Substitutions in a nanobody designed against a thioesterase domain-containing protein

The site on this thioesterase domain-containing protein poses a problem of mixed chemistry. An N-terminal helix presents acidic, polar and aliphatic side chains side by side, while a nearby C-terminal loop offers aromatic rings and free backbone groups. A binder has to cover the nonpolar surface without leaving buried polar groups unpaired.

The target sequence is: MTITEQEVAEICVQTMLASDQAVRNLGLTVDQVAAGHVTVSMLVTENLLNGFGTCHGGYIFTLADCAFAFACNSRNQMTVGQHCSITYVNPARRNDRLTAVAKEISQQGRSGLYDVRISNQDGLIVAEFRGHSRIFGGQLASHVDWA

The starting nanobody sequence is: QVQLVESGGGSVQAGGSLRLSCAASGNIRKIVLLGWFRQAPGKEREGVAALLRETGRTYYADSVKGRFTVSLDNAKNTVYLQMNSLKPEDTALYYCAALVAVVDEELGTLSTEIYWGQGTQVTVSA

Folding the sequences together gives this model.
Amino acid sequence: MTITEQEVAEICVQTMLASDQAVRNLGLTVDQVAAGHVTVSMLVTENLLNGFGTCHGGYIFTLADCAFAFACNSRNQMTVGQHCSITYVNPARRNDRLTAVAKEISQQGRSGLYDVRISNQDGLIVAEFRGHSRIFGGQLASHVDWA
Amino acid sequence: QVQLVESGGGSVQAGGSLRLSCAASGNIRKIVLLGWFRQAPGKEREGVAALLRETGRTYYADSVKGRFTVSLDNAKNTVYLQMNSLKPEDTALYYCAALVAVVDEELGTLSTEIYWGQGTQVTVSA
């Protein structure tokens, strides 16, 4: 029986999650996983607020970076972020649920390009993130004919 | 390190049922997948069923869909294989397996390793 692309993506993301303390400590939730396409969400708690009372941009970046990392590793090739940029469009406020949707735009050899849109519960765009990835190693998970 | 101990194998007539158990111990927090493989005489080892530990999503070989069910008791760290409507072609040595996440902090890499149990024999008579 051949393991599917979807199953590969799920195994890869769960392998990353098993050792990811940042995701655990921030309480991020992986809502959906597909090859090159991952959705992660975060509740804006009081502990994430800056001095203006809005979500600190660094936490919004961390949310986007996690979604990017899961998406670019979802095809079972060890991949790192090489360059990332973010544009903050609207503030996020206490009790907002931010959703980051990472999508693969291009994969040319070892170089990947991913867009991550972060929006709140009302569909308002909070930030736009672009990640440039580089495959640096072999397989993330060893697959020996699982089902 | 992860240790896996299977139990519940035996002999049964066609149409019967068996339940296999696999108790996991050791560094179990890094287990990503738990599942079952089997190897019939003269054949290659094949995957039977697997379960993603964190989400509970299950996967089955086509030959066992609808007849076999994999499940996990998190409190006991025990994965089960319920085998119903058994057929003689299900006769095999059944292995528990765990896919474990491994971090190499020196190289900054993440990988997996597979740990195997000793196997438990299932024999289905016509």
């Amino acid at each position: 029986m051949t393991i599917t692309e979807q199953e590969v993506a799920e195994i890869c993301v769960q392998t990353m999650l098993a050792s990811d303390q940042a995701v655990r400590n921030l309480g991020l939730t992986v809502d959906q996983v597909a090859a090159g396409h991952v959705t992660v969400s975060m509740l804006v708690t009081e502990n994430l607020l800056n001095g203006f009372g809005t979500c600190h941009g660094g936490y919004i970046f961390t949310l986007a970076d996690c979604a990017f990392a899961f998406a670019c590793n979802s095809r079972n090739q060890m991949t790192v972020g090489q360059h990332c940029s973010i544009t903050y469009v609207n503030p996020a406020r206490r009790n907002d649920r931010l959703t980051a949707v990472a999508k693969e735009i291009s994969q040319q050899g070892r170089s990947g390009l991913y867009d991550v849109r972060i929006s709140n519960q009302d569909g308002l765009i909070v930030a736009e993130f672009r990640g440039h990835s580089r495959i640096f190693g072999g397989q993330l998970a060893s697959h020996v004919d699982w089902a | 390190q992860v240790q896996l101990v299977e139990s519940g194998g035996g002999s049964v007539q066609a149409g019967g049922s068996l339940r296999l158990s696999c108790a996991a111990s050791g560094n179990i927090r890094k287990i990503v997948l738990l599942g079952w493989f089997r190897q019939a005489p003269g054949k290659e080892r094949e995957g039977v069923a697997a379960l993603l530990r964190e989400t509970g999503r299950t996967y089955y070989a086509d030959s066992v869909k609808g007849r076999f069910t994999v499940s996990l008791d998190n409190a006991k760290n025990t994965v089960y294989l319920q085998m119903n409507s058994l057929k003689p072609e299900d006769t095999a040595l059944y292995y528990c397996a765990a896919l474990v996440a491994v971090v190499d902090e020196e190289l900054g890499t993440l990988s997996t390793e597979i740990y195997w149990g000793q196997g438990t024999q299932v024999t289905v008579s016509a």

All structures and outcomes described here come from computation, not measurement. Residues are numbered sequentially along each chain, not by an antibody scheme. Each round makes substitutions in the best design so far, the incumbent, and is compared with it.

Round 1 makes I114L in CDR3, where Ile114 only grazes target Ser142 and Trp146. The substitution is predicted to be harmless but brings no gain, so the starting design stays. Leu114 rests against target His143 and Trp146, but contacts with target Asp145 and Met78 disappear elsewhere, perhaps offsetting the closer fit.

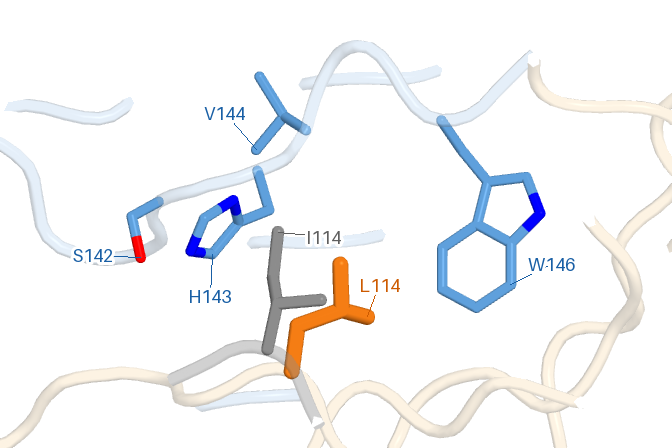
I114L near target Ser142, His143 and Trp146, with the old side chain gray, the new one orange and target residues blue. In every panel, a dashed line is a polar contact in that particular model; the text follows the consensus of the predictions, so the two can differ.

Round 2 combines V32I/T112D/I114T. Val32 in CDR1 touches target Gln14 and Thr15. Thr112 in CDR3 touches target Thr15 and Ala141 and hydrogen-bonds to the backbone of target Leu140 and Ser142, while Ile114 makes only light contact. The set is predicted to weaken binding greatly. No reliable bound arrangement emerges, so new contacts cannot be described. A carboxylate at the closely engaged position 112 may be costly, but its effect is not isolated.

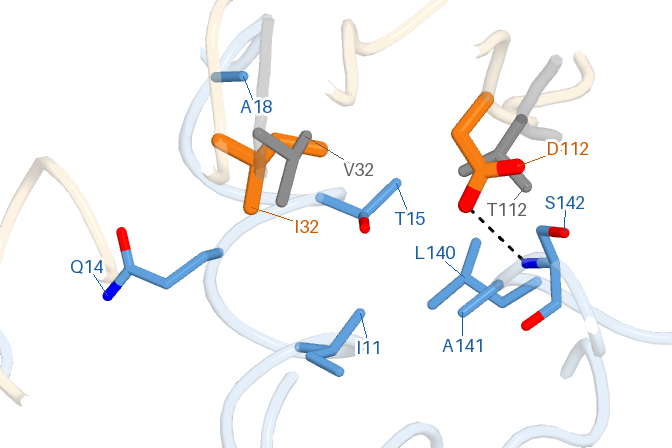
T112D and V32I with target Gln14, Thr15, Leu140, Ala141 and Ser142.

Round 3 makes Y59N in CDR2. Tyr59 lies against target Glu7 and hydrogen-bonds to target Glu10. The predicted effect is positive, and this design becomes the incumbent. Asn59 touches target Met1 and Glu7 and hydrogen-bonds to that glutamate and the backbone of target Thr2. Binder Val32 also gains target Ile11, and binder Leu52 shifts from target Gln14 to Glu10. A smaller side chain may let the target's N-terminus settle closer.

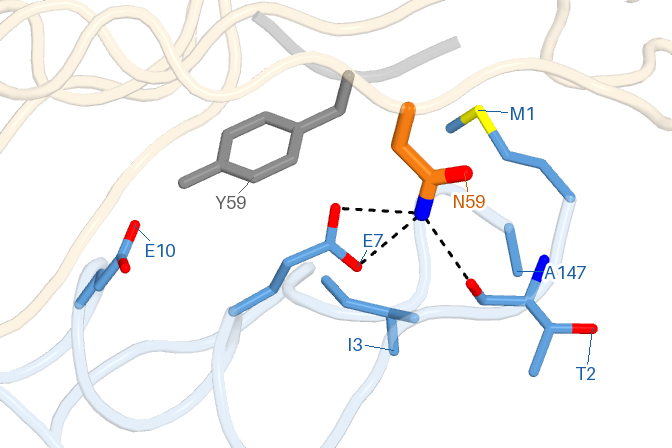
Y59N beside target Met1, Thr2, Glu7 and Glu10.

Round 4 makes I114L in this new background, where Ile114 already contacts target His143 and Trp146. It is predicted to strengthen binding and is carried forward. Leu114 keeps both partners, and the binder's framework Phe37 gains target Ala147. Leucine's shape may seat the target's tail better, although round 1 indicates that the benefit depends on context.

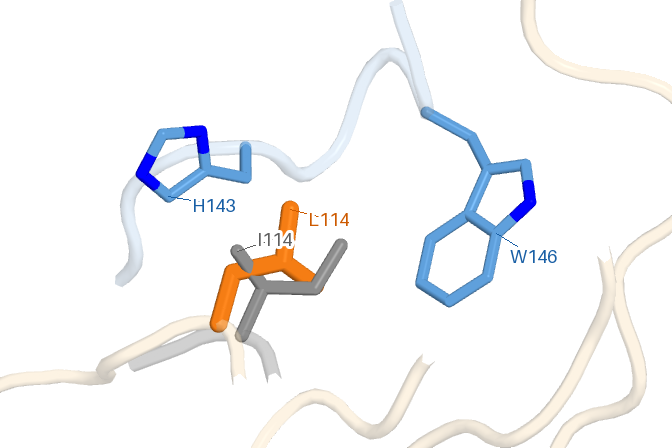
I114L beside target His143 and Trp146.

Round 5 makes L99V in CDR3, where Leu99 brushes target Ile11, Ser142, His143 and Trp146. The predicted effect is strongly negative. Val99 contacts target His143 and Trp146 more closely, yet the backbones of binder Trp36 and Ala49 lose their hydrogen bonds to that tryptophan, and binder Phe37 loses target Ala147. The shorter, beta-branched side chain probably shifts the tail.

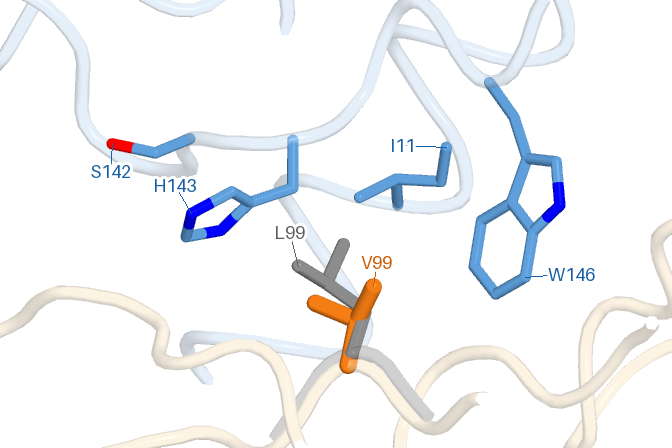
L99V among target Ile11, Ser142, His143 and Trp146.

Round 6 combines E54R/N59M/L110I. Glu54 in CDR2 touches target Gln14, Asn59 hydrogen-bonds near the target's N-terminus, and Leu110 in CDR3 touches target Thr15, Met16 and Leu140. The combination is predicted to be helpful, and all three substitutions enter the incumbent. Arg54 keeps target Gln14, Met59 trades hydrogen bonds for packing against target Ile3 and Glu7, and Ile110 loses target Met16. Nonpolar packing at 59 or charge reversal beside the acidic helix could account for the gain.

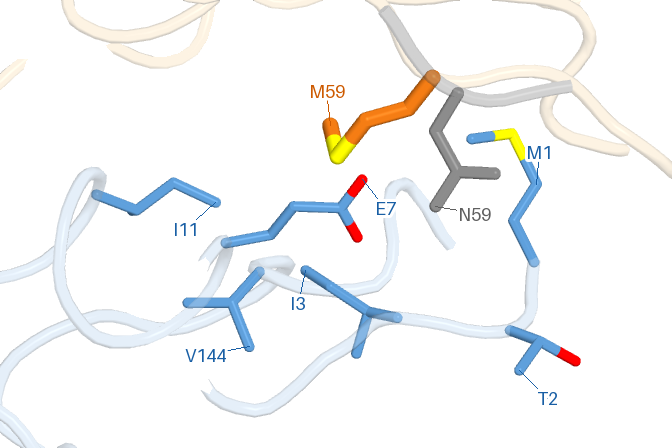
N59M with target Met1, Thr2, Ile3 and Glu7.

Round 7 makes A50V in CDR2, where the alanine methyl meets target Trp146. This is predicted to be very harmful. Val50 still touches the ring and reaches target Met1, but both backbone hydrogen bonds to target Trp146 vanish, along with the contact to target Ala147. The added bulk seems to push the indole out of position.

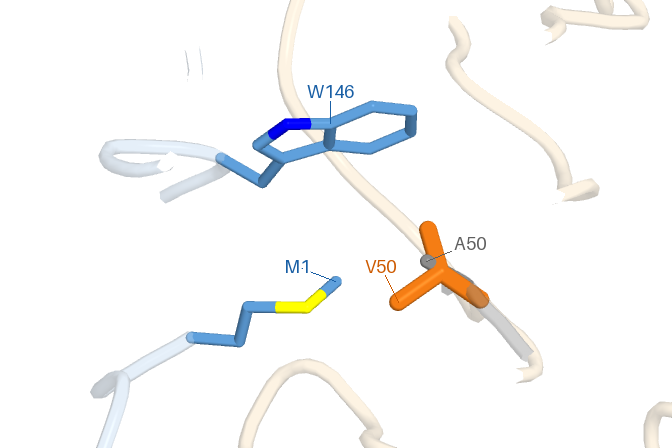
A50V near target Met1 and Trp146.

Round 8 combines V32I/A50P/M59F. Val32 touches target Ile11, Gln14 and Thr15, Ala50 touches target Trp146, and Met59 touches target Ile3 and Glu7. The set is predicted to weaken binding. Each new residue keeps these partners and Pro50 adds target Met1, but binder Ala49 loses its hydrogen bond to target Trp146 and binder Ala101 leaves target Thr15. Proline may distort the adjacent backbone, though any of the three could contribute.

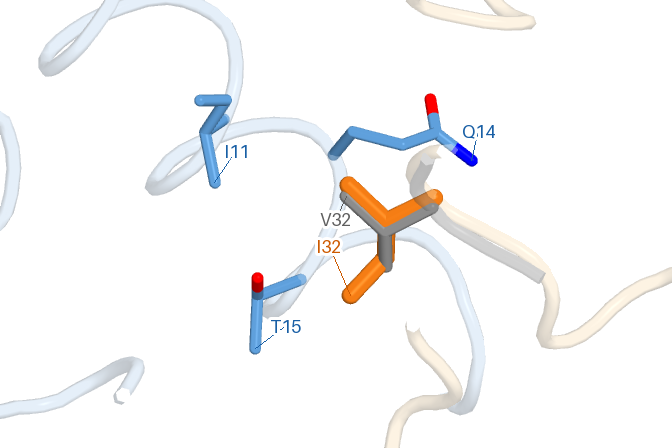
V32I with target Ile11, Gln14 and Thr15.

Round 9 combines L33W/L34F/S111G. In CDR1, Leu33 contacts target Ile11 and Trp146, and Leu34 skims that tryptophan. Ser111 in CDR3 grazes target Thr15 and Leu140. The predicted effect is strongly negative. Trp33 and Gly111 keep the old partners, while Phe34 has no consistent contact. Binder Trp36 loses its hydrogen bond to the tail, and binder Lys30 and Phe37 lose packing against target Ser19 and Ala147, respectively. Crowding by the new rings is a plausible cause.

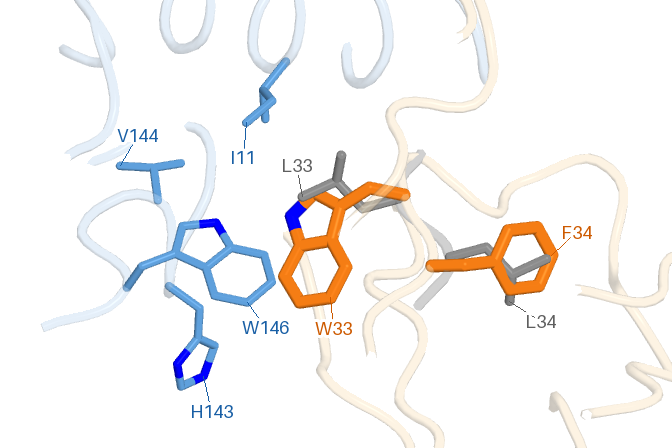
L33W and L34F near target Ile11, His143 and Trp146.

Round 10 combines R29K/L33Y/V103Q. Arg29 in CDR1 lies against the like-charged target Arg24, Leu33 bridges target Ile11 and Trp146, and Val103 in CDR3 brushes target Ser19. Together they are predicted to be harmful. Lys29 has no lasting contact, Gln103 meets target Ser19, and Tyr33 exchanges target Trp146 for a hydrogen bond to the backbone of target His143. The losses elsewhere match round 9, hinting that an aromatic residue at 33 fits poorly, although neither round isolates it.

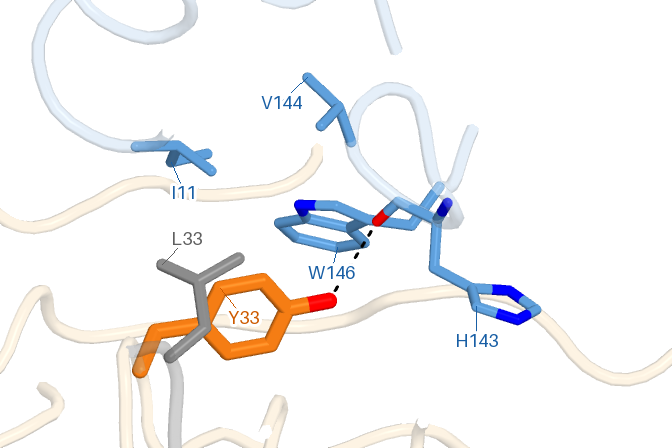
L33Y with target Ile11, His143 and Trp146.

Round 11 makes A98P in CDR3, where Ala98 has only marginal contact with target Trp146. It is predicted to weaken binding sharply. Pro98 makes no consistent contact. Binder Thr112 gains a backbone hydrogen bond with target Leu140, but the same losses recur at binder Lys30, Trp36 and Phe37. Proline restricts the backbone and lacks an amide hydrogen, so it may reshape the base of CDR3.

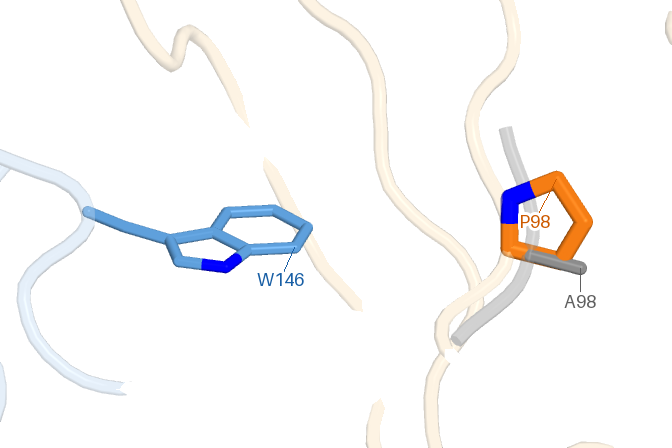
A98P near target Trp146.

Round 12 makes the reversion I110L, where Ile110 touches target Thr15 and Leu140. The predicted effect is neutral, and the incumbent keeps isoleucine. Leu110 regains target Met16, yet either isomer appears adequate. This suggests that the gain in round 6 comes from E54R, N59M or both.

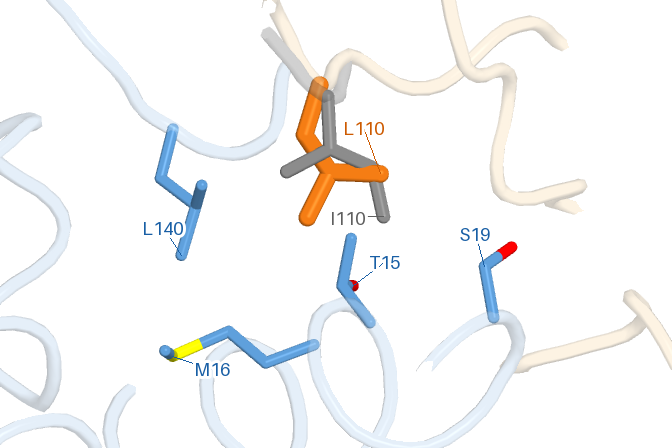
I110L among target Thr15, Met16 and Leu140.

Round 13 makes L34I, at a residue that scarcely reaches target Trp146. The substitution is predicted to leave binding about the same and is not kept. Ile34 is just as peripheral, so an aliphatic side chain of equal size seems to be tolerated.

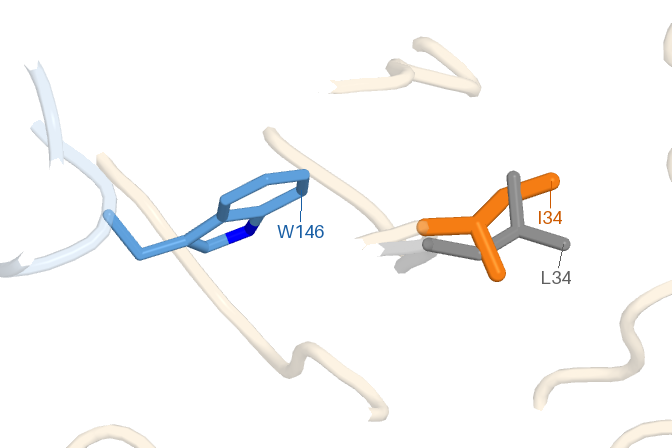
L34I near target Trp146.

Round 14 makes L99D, where the incumbent's Leu99 rests on target His143. This is predicted to be harmful. Asp99 only grazes target His143 and Trp146, and both backbone hydrogen bonds to the tryptophan are lost, as is the contact with target Ala147. Taken with L99V, this suggests that leucine's length and nonpolar character help position the tail.

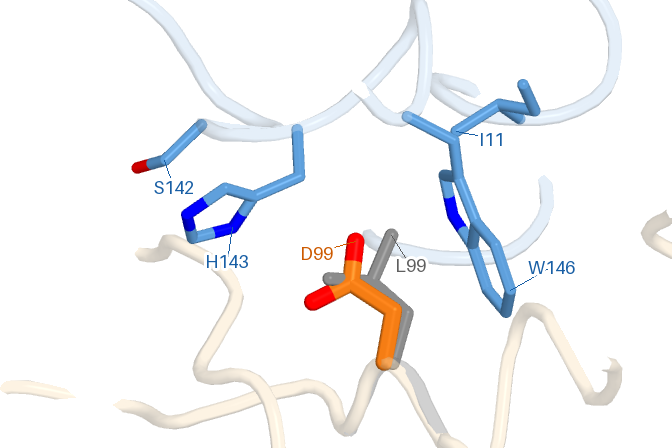
L99D among target Ile11, Ser142, His143 and Trp146.

Round 15 makes M59Y, replacing a methionine that lies against target Ile3 and Glu7. The predicted effect is negative. Tyr59 contacts target Glu7 and Ile11 but not Ile3. Both asparagine and methionine are thus favored over tyrosine, possibly because they engage the target's first few residues more easily than a rigid ring does.

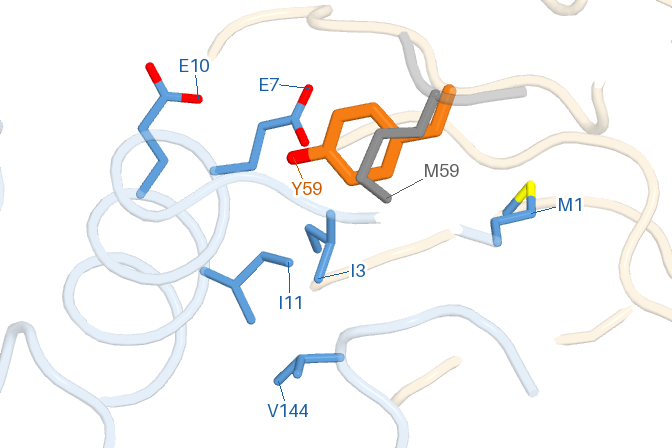
M59Y with target Ile3, Glu7, Glu10 and Ile11.

Round 16 makes A97I in CDR3, where Ala97 sits against target Trp146. It is predicted to weaken binding. Although larger, Ile97 hardly contacts the ring, while binder Trp36 loses its hydrogen bond and binder Phe37 and Val32 lose target Ala147 and Ile11, respectively. As at position 50, extra bulk probably displaces the tryptophan.

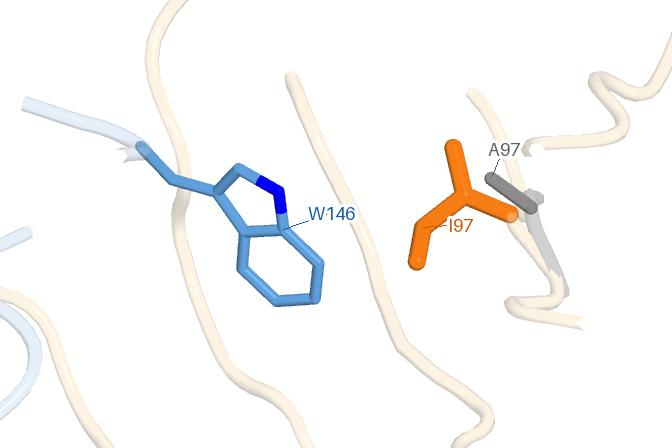
A97I beside target Trp146.

Round 17 makes T55S in CDR2, where Thr55 lightly touches target Glu10. The change is predicted to be harmless, without benefit, and threonine stays. Ser55 hydrogen-bonds to that glutamate, but such a bond may be worth little more than the bonds to water it replaces.

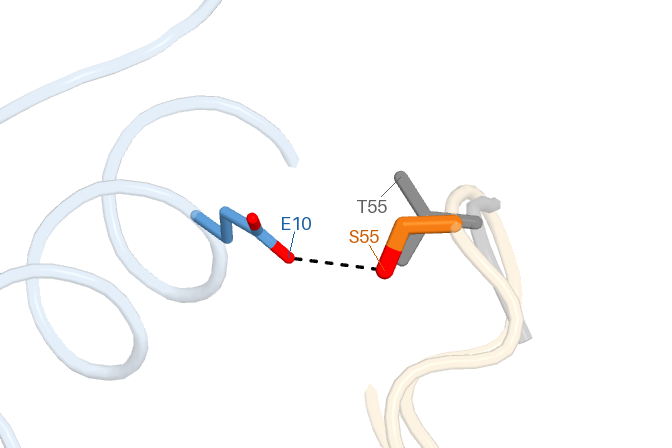
T55S beside target Glu10.

Round 18 makes G35K in CDR1, where Gly35 just reaches target Trp146. The predicted effect is strongly negative. Lys35 hydrogen-bonds to the backbone of target His143, but binder Leu33 loses target Ile11 and Trp146, and binder Trp36 loses its hydrogen bond. The long, charged side chain likely takes up space that the indole needs.

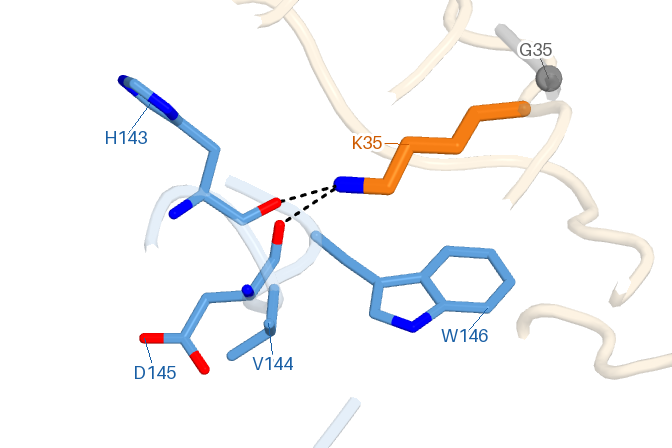
G35K with target His143, Val144, Asp145 and Trp146.

The best design overall is the incumbent from round 6. It carries E54R/Y59M/L110I/I114L relative to the start and is predicted to bind far better, with a confidently modelled interface.

Its sequence is: QVQLVESGGGSVQAGGSLRLSCAASGNIRKIVLLGWFRQAPGKEREGVAALLRRTGRTMYADSVKGRFTVSLDNAKNTVYLQMNSLKPEDTALYYCAALVAVVDEELGTISTELYWGQGTQVTVSA

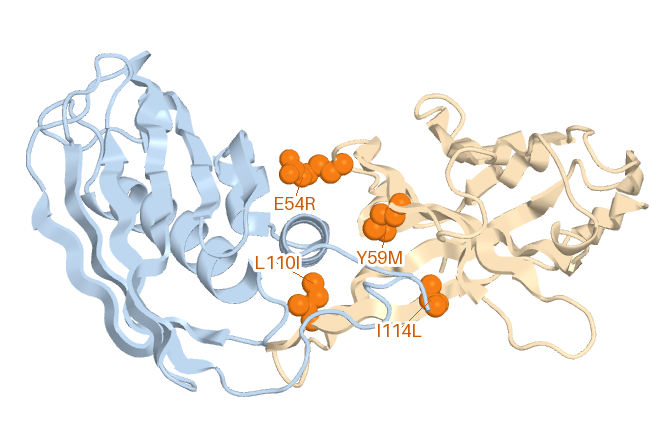
The whole final complex, with the target pale blue, the binder pale orange and side chains that differ from the start as orange spheres.

The predictions chiefly favor a binder that leaves room for target Trp146. Binder Leu33, Phe37, Ala50, Ala97 and Leu114 surround this residue, and the backbones of binder Trp36 and Ala49 hydrogen-bond to it. The preferred pattern is glycine at binder position 35, alanine at 50, 97 and 98, and leucine at 99, probably at 33 and, depending on context, at 114.

Along the target's N-terminal region, the predictions favor a non-aromatic residue at binder position 59, with methionine reaching target Ile3. The best design also places its Val32 on target Ile11, Gln14 and Thr15, its Arg54 on target Gln14 and its Arg57 in a salt bridge with target Glu10, while its Thr112 hydrogen-bonds to target Ser142 in the tail. None of these four is tested alone. Either leucine or isoleucine serves at binder positions 34 and 110, and either serine or threonine at 55.

The predictions disfavor added bulk, charge or proline around the tryptophan pocket. In these models, new local contacts do not make up for losing the backbone hydrogen bonds that hold target Trp146.